Client: My target is a HigA-family addiction module antidote protein from Gammaproteobacteria: MTMINPPHPGGLIAEYLEDYGVSLRALARDLDVSPSALSKVATGKTAISPDMALRLEAGLGIAARLWLAMQAAYDLSRARAVLDLSRVVPSPHTHNALTH
The starting binder is this nanobody: QVQLVESGGGLVQAGGSLTLSCVASGRTSSLIEFGWFRQAPGKEREFVAAINIYLATTNYADSVKGRFTISRDDAKNTVYLQMNSLKPEETAVYYCAAQRLLDGSLESGTYNYWGQGTQVTVSS

Here is the predicted structure of the unmutated complex.
């Protein structure tokens, strides 16, 4: 059973704007990024890059490592849903479950 | 505002199973972590399980590992606690709790919202 299907972390930026009545343009200015770059992240169209994560840490006080961890969880969830791993050959040296 | 409503409690025989549900309503999009806690009469409230929605991680108290499973239905804003192999000492009121990232503290295990609880009674 699928345990968790994490949302794109950019949604937290969108929620911040709504909760505090902050415009996208105002936040983009405060983060020193273009409104377009911020909009793509906030709507889940692009990943939170390390550069953006550091800006969000400085601006919102939420650690860059947390932004990147949430982004990685989202990316892995999506990748697992579509990747066909049946041709991947498990290593006989590191896979203890590689039997039979 | 966020409201949490537990359900699924009841009477069950030792060794039995029960599933608790916690439905979140209100401004739920920035809820990052849900926890289950329990409190037996005369005892302090204790941690049972937690799920972090954005990190896709789970955590369990040692006393329930392997028997309890926390999960979430993304479509319904509902978190579940599947409890198997229940013991009489697990008789308690079970509470759902949640944390919003943007409501202040970022410390894990700091919960701002609590349900009213659901009674679980495990008979011997």
């Amino acid at each position: 059973m699928t345990m968790i299907n994490p949302p794109h972390p950019g949604g937290l930026i969108a929620e911040y704007l709504e909760d505090y009545g902050v415009s996208l343009r105002a936040l983009a200015r405060d983060l020193d990024v273009s409104p377009s770059a911020l909009s793509k992240v906030a709507t889940g169209k692009t990943a939170i890059s390390p550069d953006m994560a550091l800006r969000l840490e400085a601006g919102l006080g939420i650690a860059a490592r947390l932004w990147l961890a949430m982004q990685a969880a989202y990316d892995l969830s999506r990748a697992r849903a579509v990747l066909d791993l049946s041709r991947v050959v498990p290593s006989p040296h590191t896979h203890n479950a590689l039997t039979h | 505002q966020v409201q949490l409503v537990e359900s699924g409690g009841g009477l069950v025989q030792a060794g039995g199973s029960l599933t608790l549900s916690c439905v979140a309503s209100g401004r739920t999009s920035s809820l990052i972590e849900f926890g289950w806690f329990r409190q037996a009469p005369g005892k302090e409230r204790e941690f049972v399980a937690a799920i972090n929605i954005y990190l896709a991680t789970t955590n369990y108290a040692d006393s329930v590992k392997g028997r309890f499973t926390i999960s979430r239905d993304d479509a319904k804003n509902t978190v579940y606690l599947q409890m198997n192999s229940l013991k009489p000492e697990e008789t308690a009121v079970y509470y759902c709790a949640a944390q919003r990232l943007l409501d202040g503290s970022l410390e894990s295990g700091t919960y701002n919202y609590w349900g009213q609880g659901t009674q679980v009674t495990v008979s011997s």
How does it sit?

Consultant: Every structure and binding verdict here is computed, not measured. Numbering runs sequentially along each chain. The binder's CDR2 lies across the target's N-terminal loop, around I4 and P7, and reaches the helical residues L12, L66 and M70. R27 in CDR1 and R100 in CDR3 form salt bridges with the target's E15 and D19, while CDR3 leucines touch its Y16 and I62. Each mutant is compared with the template, meaning the best design so far.

Client: The binder's R27 and R100 pair with those acids, while I51 and I53 touch the target's I4 and P7. Does R27Y/I51W/I53M/R100K leave binding unchanged?

Consultant: No, predicted binding falls sharply. Y27 loses both salt bridges, K100 keeps only the one to D19, and W51 merely grazes I4, though M53 still meets P7. Weaker charge pairing is a plausible cause, but the mutations aren't tested separately.

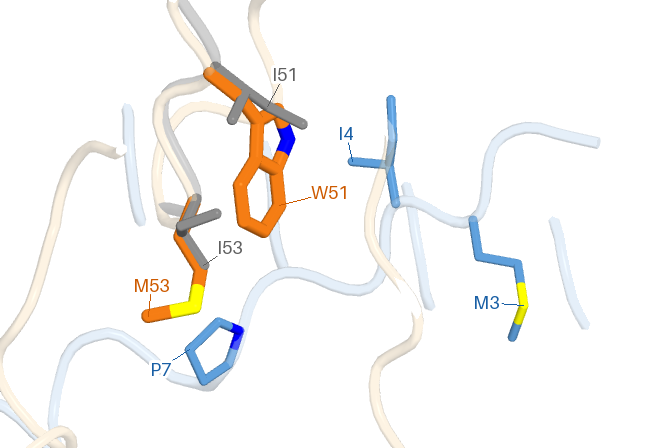
I53M and I51W near the target's M3, I4 and P7, with old side chains gray, new ones orange and target residues blue. The close-ups each come from a single predicted structure, whose polar contacts are dashed; only those that persist from model to model count as bonds in the text.

Client: S30 in CDR1 rests against the target's E15. How does S30G stack up against the template?

Consultant: Far behind in predicted binding. G30 only brushes the target's L12, and the pose shifts: the binder's S29 loses its hydrogen bond to E15, and CDR2 trades contacts with I4 and P7 for M1 and M3. In this template, the serine may help hold the pose.

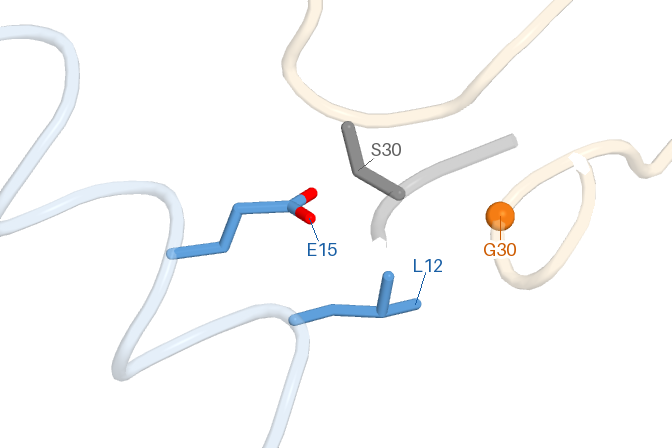
S30G beside the target's L12 and E15.

Client: The binder's F34 has no steady contact, I53 touches the target's P7, and L106 its I62. Is it true that F34V/I53W/L106R leaves binding unaffected?

Consultant: No, it is predicted to drop steeply. No reliable pose emerges, so contacts can't identify a culprit.

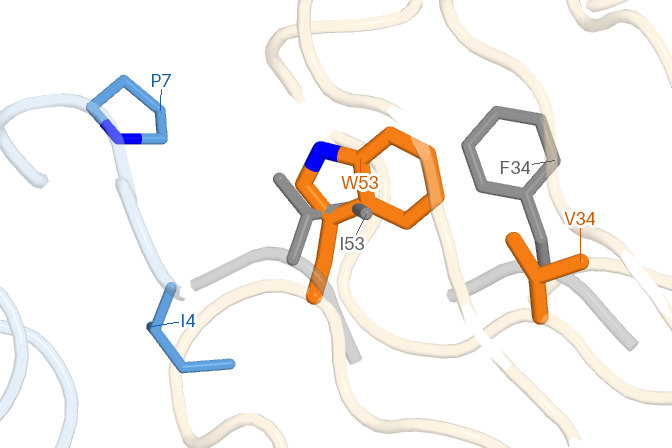
I53W and F34V, with the target's I4 and P7.

Client: E107 in CDR3 has no lasting contact with the target. What does E107G do to affinity?

Consultant: Nothing meaningful; predicted affinity holds steady. G107 makes no lasting contact either, so this side chain seems dispensable. The template keeps E107.

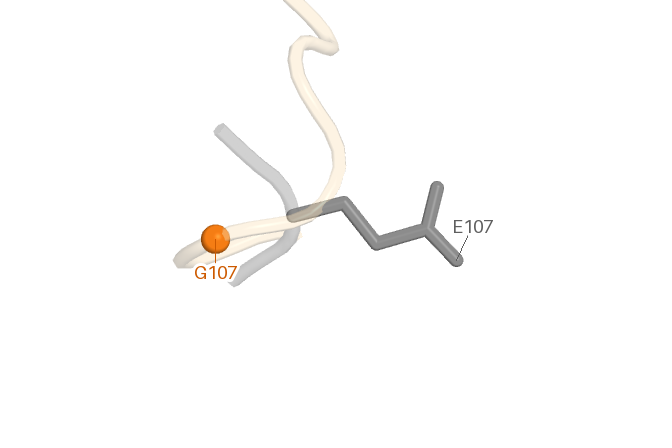
E107G, with no target residue close enough to draw.

Client: The binder's Y54 sits against the target's P7, P9, L12 and M70. S30 touches E15, T57 grazes I4, and L101 meets L12 and I62. Would S30T/Y54F/T57V/L101E be a step backward?

Consultant: Yes, modelled binding worsens greatly, and the pose is uncertain. Putting glutamate against the target's hydrophobic L12 and I62 could be costly, though that mutation isn't isolated.

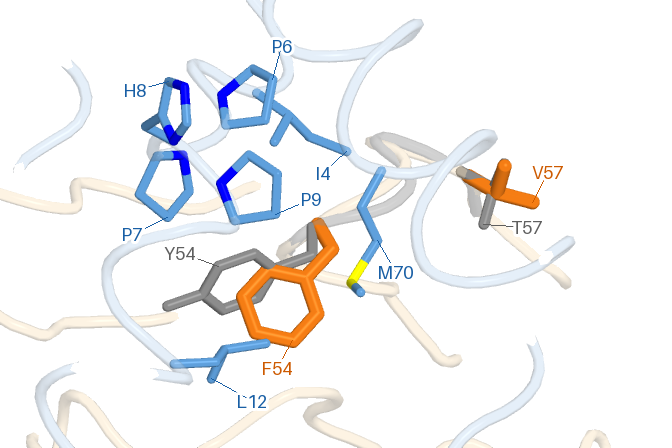
Y54F and T57V laid onto the template's pose, near the target's I4, P7, P9, L12 and M70.

Client: Take Y54 and T57 again, with those same contacts, plus L106 against the target's I62. Does Y54V/T57D/L106V leave binding unchanged?

Consultant: No, predicted binding goes far down, without a dependable pose. Valine may be too short to cover the surface that the ring at 54 spans, but the other mutations could contribute.

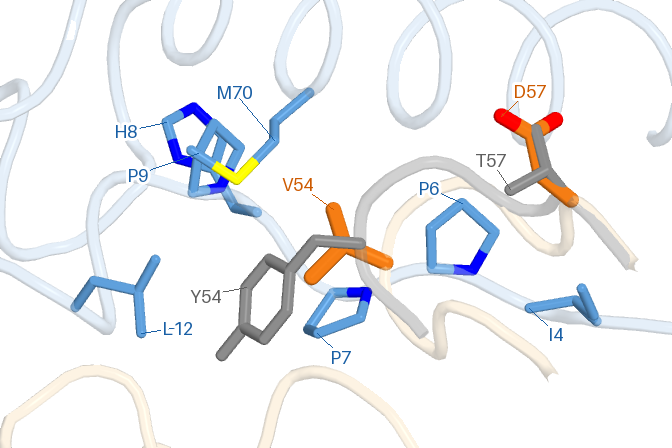
Y54V and T57D laid onto the template's pose, near the target's I4, P7, P9, L12 and M70.

Client: In CDR2, L55 contacts the target's L66, A69 and M70, A56 its I4 and P6, and T58 grazes I4. R27 pairs with E15 and D19. How does R27Y/L55Y/A56W/T58L compare?

Consultant: It trails badly in the predictions and has no settled pose. Large rings at 55 and 56 may crowd the interface, and tyrosine cannot replace arginine's charge.

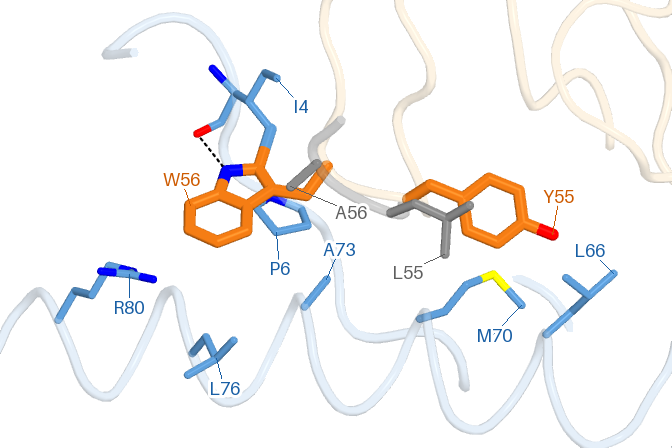
L55Y and A56W, with the target's I4, P6, L66 and M70.

Client: Is it true that Y54W alone, at the binder's contact with P7, P9, L12 and M70, leaves binding unaffected?

Consultant: No, predicted binding drops. W54 reaches the same target residues, but the neighbouring I53 loses P7. The larger ring probably disturbs the loop's fit.

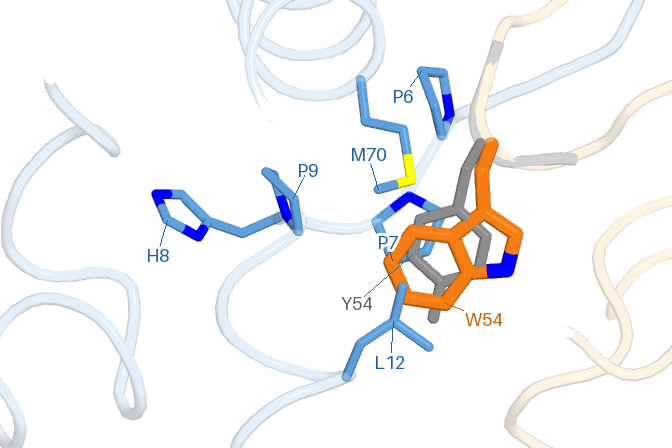
Y54W among the target's P7, P9, L12 and M70.

Client: The binder's S29 hydrogen-bonds to the target's E15, I53 touches P7, and T58 grazes I4. What does S29R/I53W/T58I do to affinity?

Consultant: It raises predicted affinity, and this mutant becomes the template. R29 forms salt bridges with the target's E15 and E18, W53 spreads over I4, N5 and P7, and I58 meets T2 and I4. The binder's S30 now hydrogen-bonds to E15, though L101 loses L12. Added charge pairing and fuller coverage of the N-terminal loop could both help.

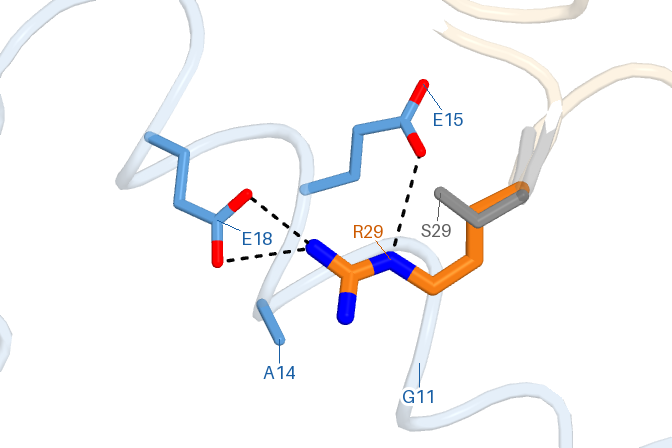
S29R near the target's G11, A14, E15 and E18.

Client: L106 in CDR3 lies against the target's I62. Would L106K be a step backward?

Consultant: No, it is a predicted step forward and is carried into the template. K106 has no steady target contact, so the contacts don't explain the gain.

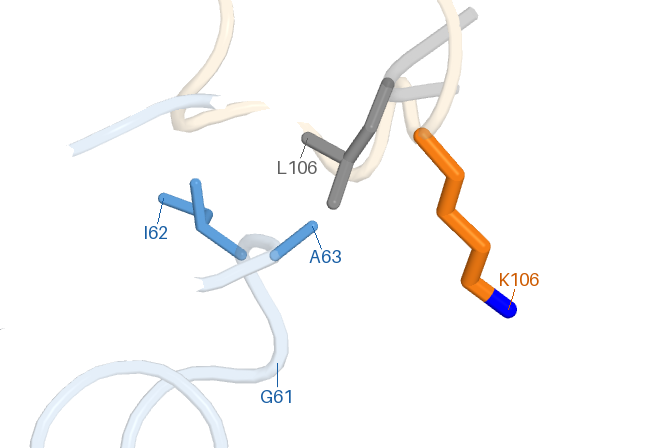
L106K near the target's G61, I62 and A63.

Client: In CDR1, R27 now pairs with the target's D19, R29 pairs with E18 and touches G11 and E15, and S30 hydrogen-bonds to E15. Does R27Q/R29D/S30L leave binding unchanged?

Consultant: No, computed binding plunges, and no pose is trustworthy. Removing both arginines and adding aspartate beside an acidic helix likely swaps attraction for repulsion.

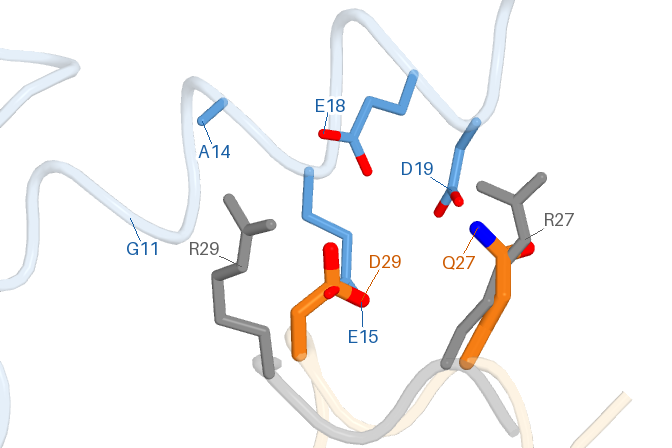
R29D and R27Q laid onto the template's pose, near the target's E15, E18 and D19.

Client: The binder's T57 grazes the target's I4, R100 pairs with E15 and D19, and L101 touches I62 and L66. How does T57R/R100M/L101R stack up?

Consultant: Far behind, by prediction. R57 still only grazes I4, while M100 and R101 make no steady contact, and the binder's L55 loses L66. Losing salt bridges and hydrophobic packing together probably accounts for it.

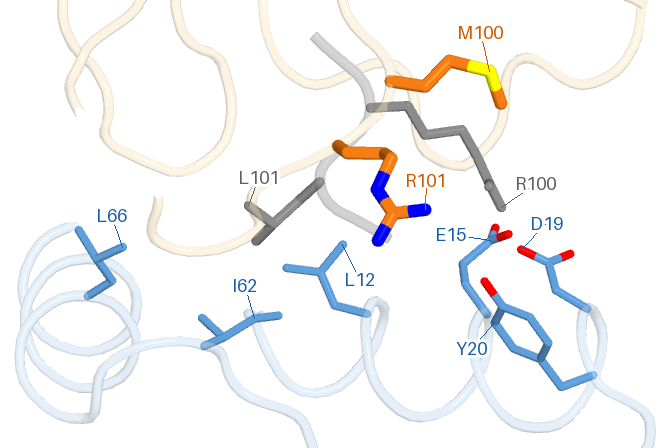
L101R and R100M near the target's E15, D19, I62 and L66.

Client: R29 touches the target's G11 and E15 and pairs with E18. Is it true that R29M leaves binding unaffected?

Consultant: No, it is expected to weaken. M29 still leans on E15, but the salt bridge and hydrogen bonds are gone. Methionine is also long, which suggests that arginine's charged tip matters.

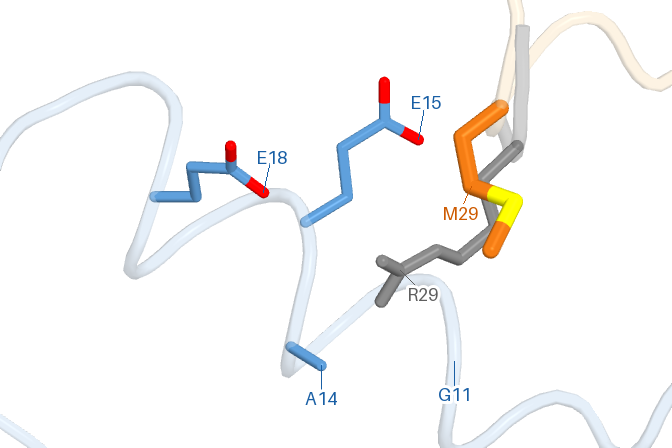
R29M near the target's G11, E15 and E18.

Client: The binder's L55 sits against the target's L66, A69 and M70. What does L55D do to affinity?

Consultant: It lowers predicted affinity drastically, leaving no convincing pose. Burying a carboxylate against that nonpolar helix face would strip away its water without offering a partner.

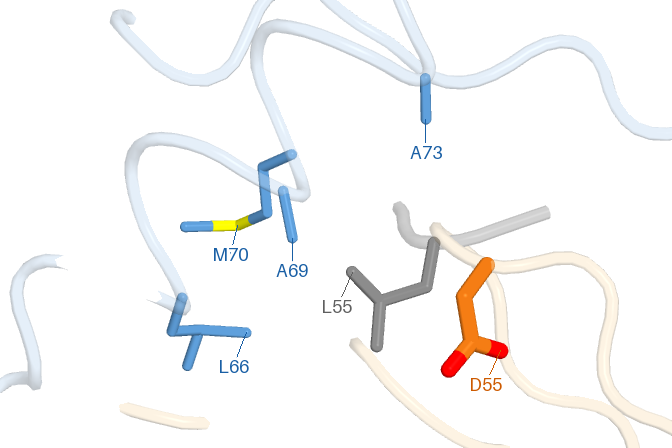
L55D facing the target's L66, A69, M70 and A73.

Client: The binder's S30 hydrogen-bonds to the target's E15, and Y54 covers P7, P9, L12 and M70. F34 and K106 have no steady contact. Would S30G/F34V/Y54F/K106R be a step backward?

Consultant: No, predicted binding improves, giving a new template. F54 keeps the tyrosine's partners, R106 reaches the target's G61, G30 brushes L12 and E15, and V34 stays out of contact. The binder's I32 gains L12 and L102 gains I62, though W53 loses I4. No single mutation earns the credit. All these incoming residues appear in earlier losing mutants, G30 on its own, so context evidently matters.

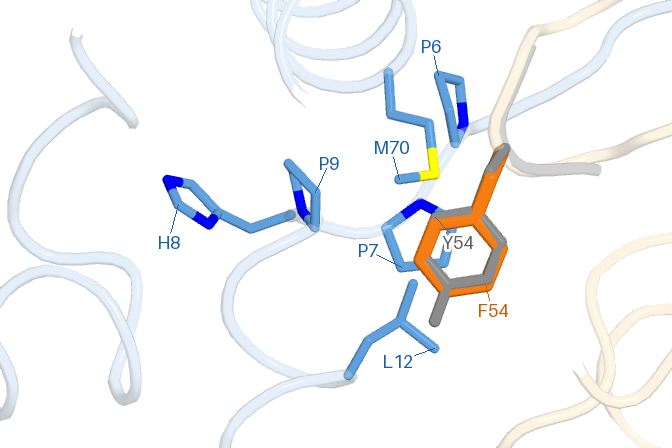
Y54F among the target's P7, P9, L12 and M70.

Client: In CDR3, Q99 has no steady contact, while S105 and E107 just skim the target's I62 and L66. Does Q99E/S105G/E107G leave binding unchanged?

Consultant: No, predicted binding goes up, and the template takes these mutations. Their own contacts hardly change. Elsewhere, the binder's L102 gains the target's L60 and framework S71 gains T2, while L101 loses L66. The glycines may let CDR3 settle differently, although E107G alone was neutral in the starting design.

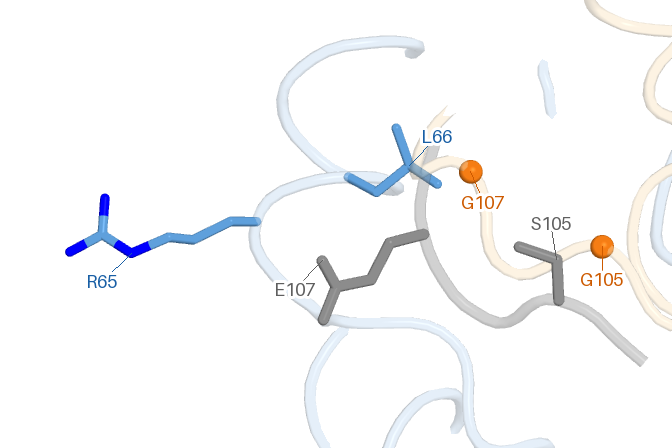
E107G and S105G near the target's R65 and L66.

Client: Back to L55, against the target's L66, A69 and M70. How does L55F compare with the template?

Consultant: It is far behind in modelled binding. F55 keeps those partners, but the binder's L102 loses L60 and its backbone hydrogen bond to Y20, and S71 loses T2. Although L101 gains M70, the ring seems to nudge the binder out of place.

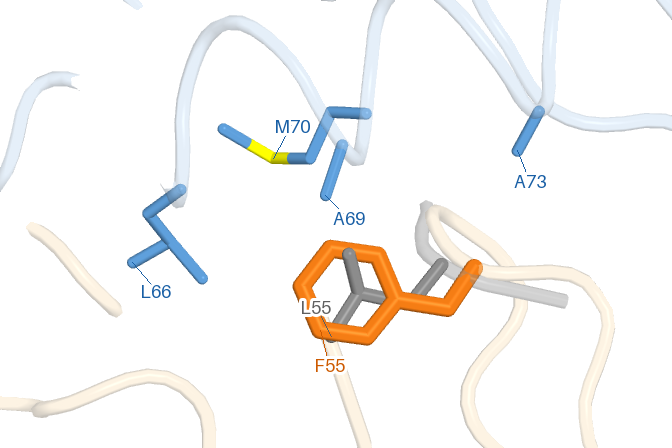
L55F facing the target's L66, A69, M70 and A73.

Client: The binder's R27 pairs with the target's D19, G30 skims L12 and E15, I51 touches I4, and F54 covers P7, P9, L12 and M70. Is it true that R27K/G30M/I51W/F54L leaves binding unaffected?

Consultant: No, the predicted loss is large, and the pose is unresolved. Extra bulk at 30 and 51 or the missing ring at 54 might be responsible.

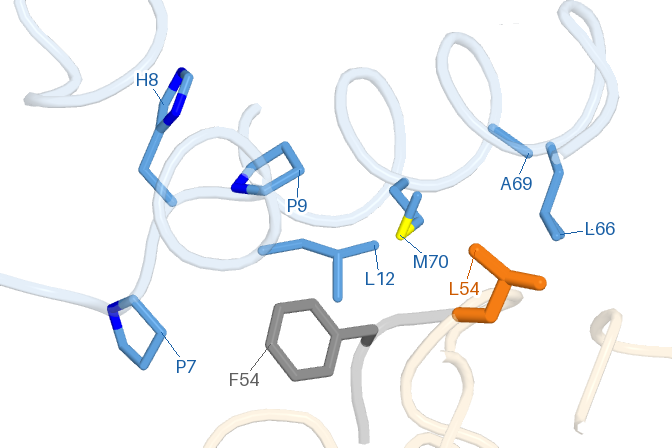
F54L among the target's P7, P9, L12 and M70.

Client: Which design comes out best overall?

Consultant: The current template, which carries S29R/S30G/F34V/I53W/Y54F/T58I/Q99E/S105G/L106R/E107G. Its interface is confidently modelled, and it is predicted to bind far better than the start: QVQLVESGGGLVQAGGSLTLSCVASGRTRGLIEVGWFRQAPGKEREFVAAINWFLATINYADSVKGRFTISRDDAKNTVYLQMNSLKPEETAVYYCAAERLLDGGRGSGTYNYWGQGTQVTVSS

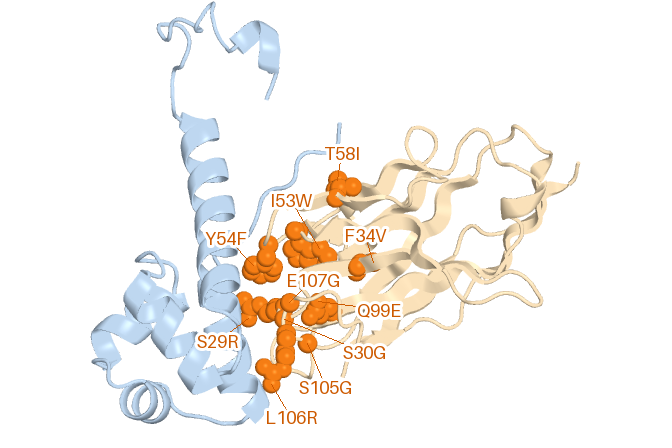
The final complex, with the target pale blue, the binder pale orange and side chains that differ from the start as orange spheres.

Client: So what does this target want from a binder?

Consultant: The predictions favor arginines at binder positions 27, 29 and 100, facing the target's acidic helix around E15 and D19, though only 29 is tested alone. They also favor closely fitted hydrophobic side chains: a single aromatic ring at 54 against P7, P9, L12 and M70, and leucine at 55 against L66, A69 and M70. In the best design, I51, W53, A56 and I58 cover the target's N-terminal loop, L101 and L102 meet its I62, and L102 also bonds to Y20 through the backbone. Position 106 accepts a basic residue, and the effect of glycine at 30 depends on context.

The predictions argue against removing those arginines, putting charge at 55 or 101, and oversizing the hydrophobic core with tryptophan at 54 or phenylalanine at 55.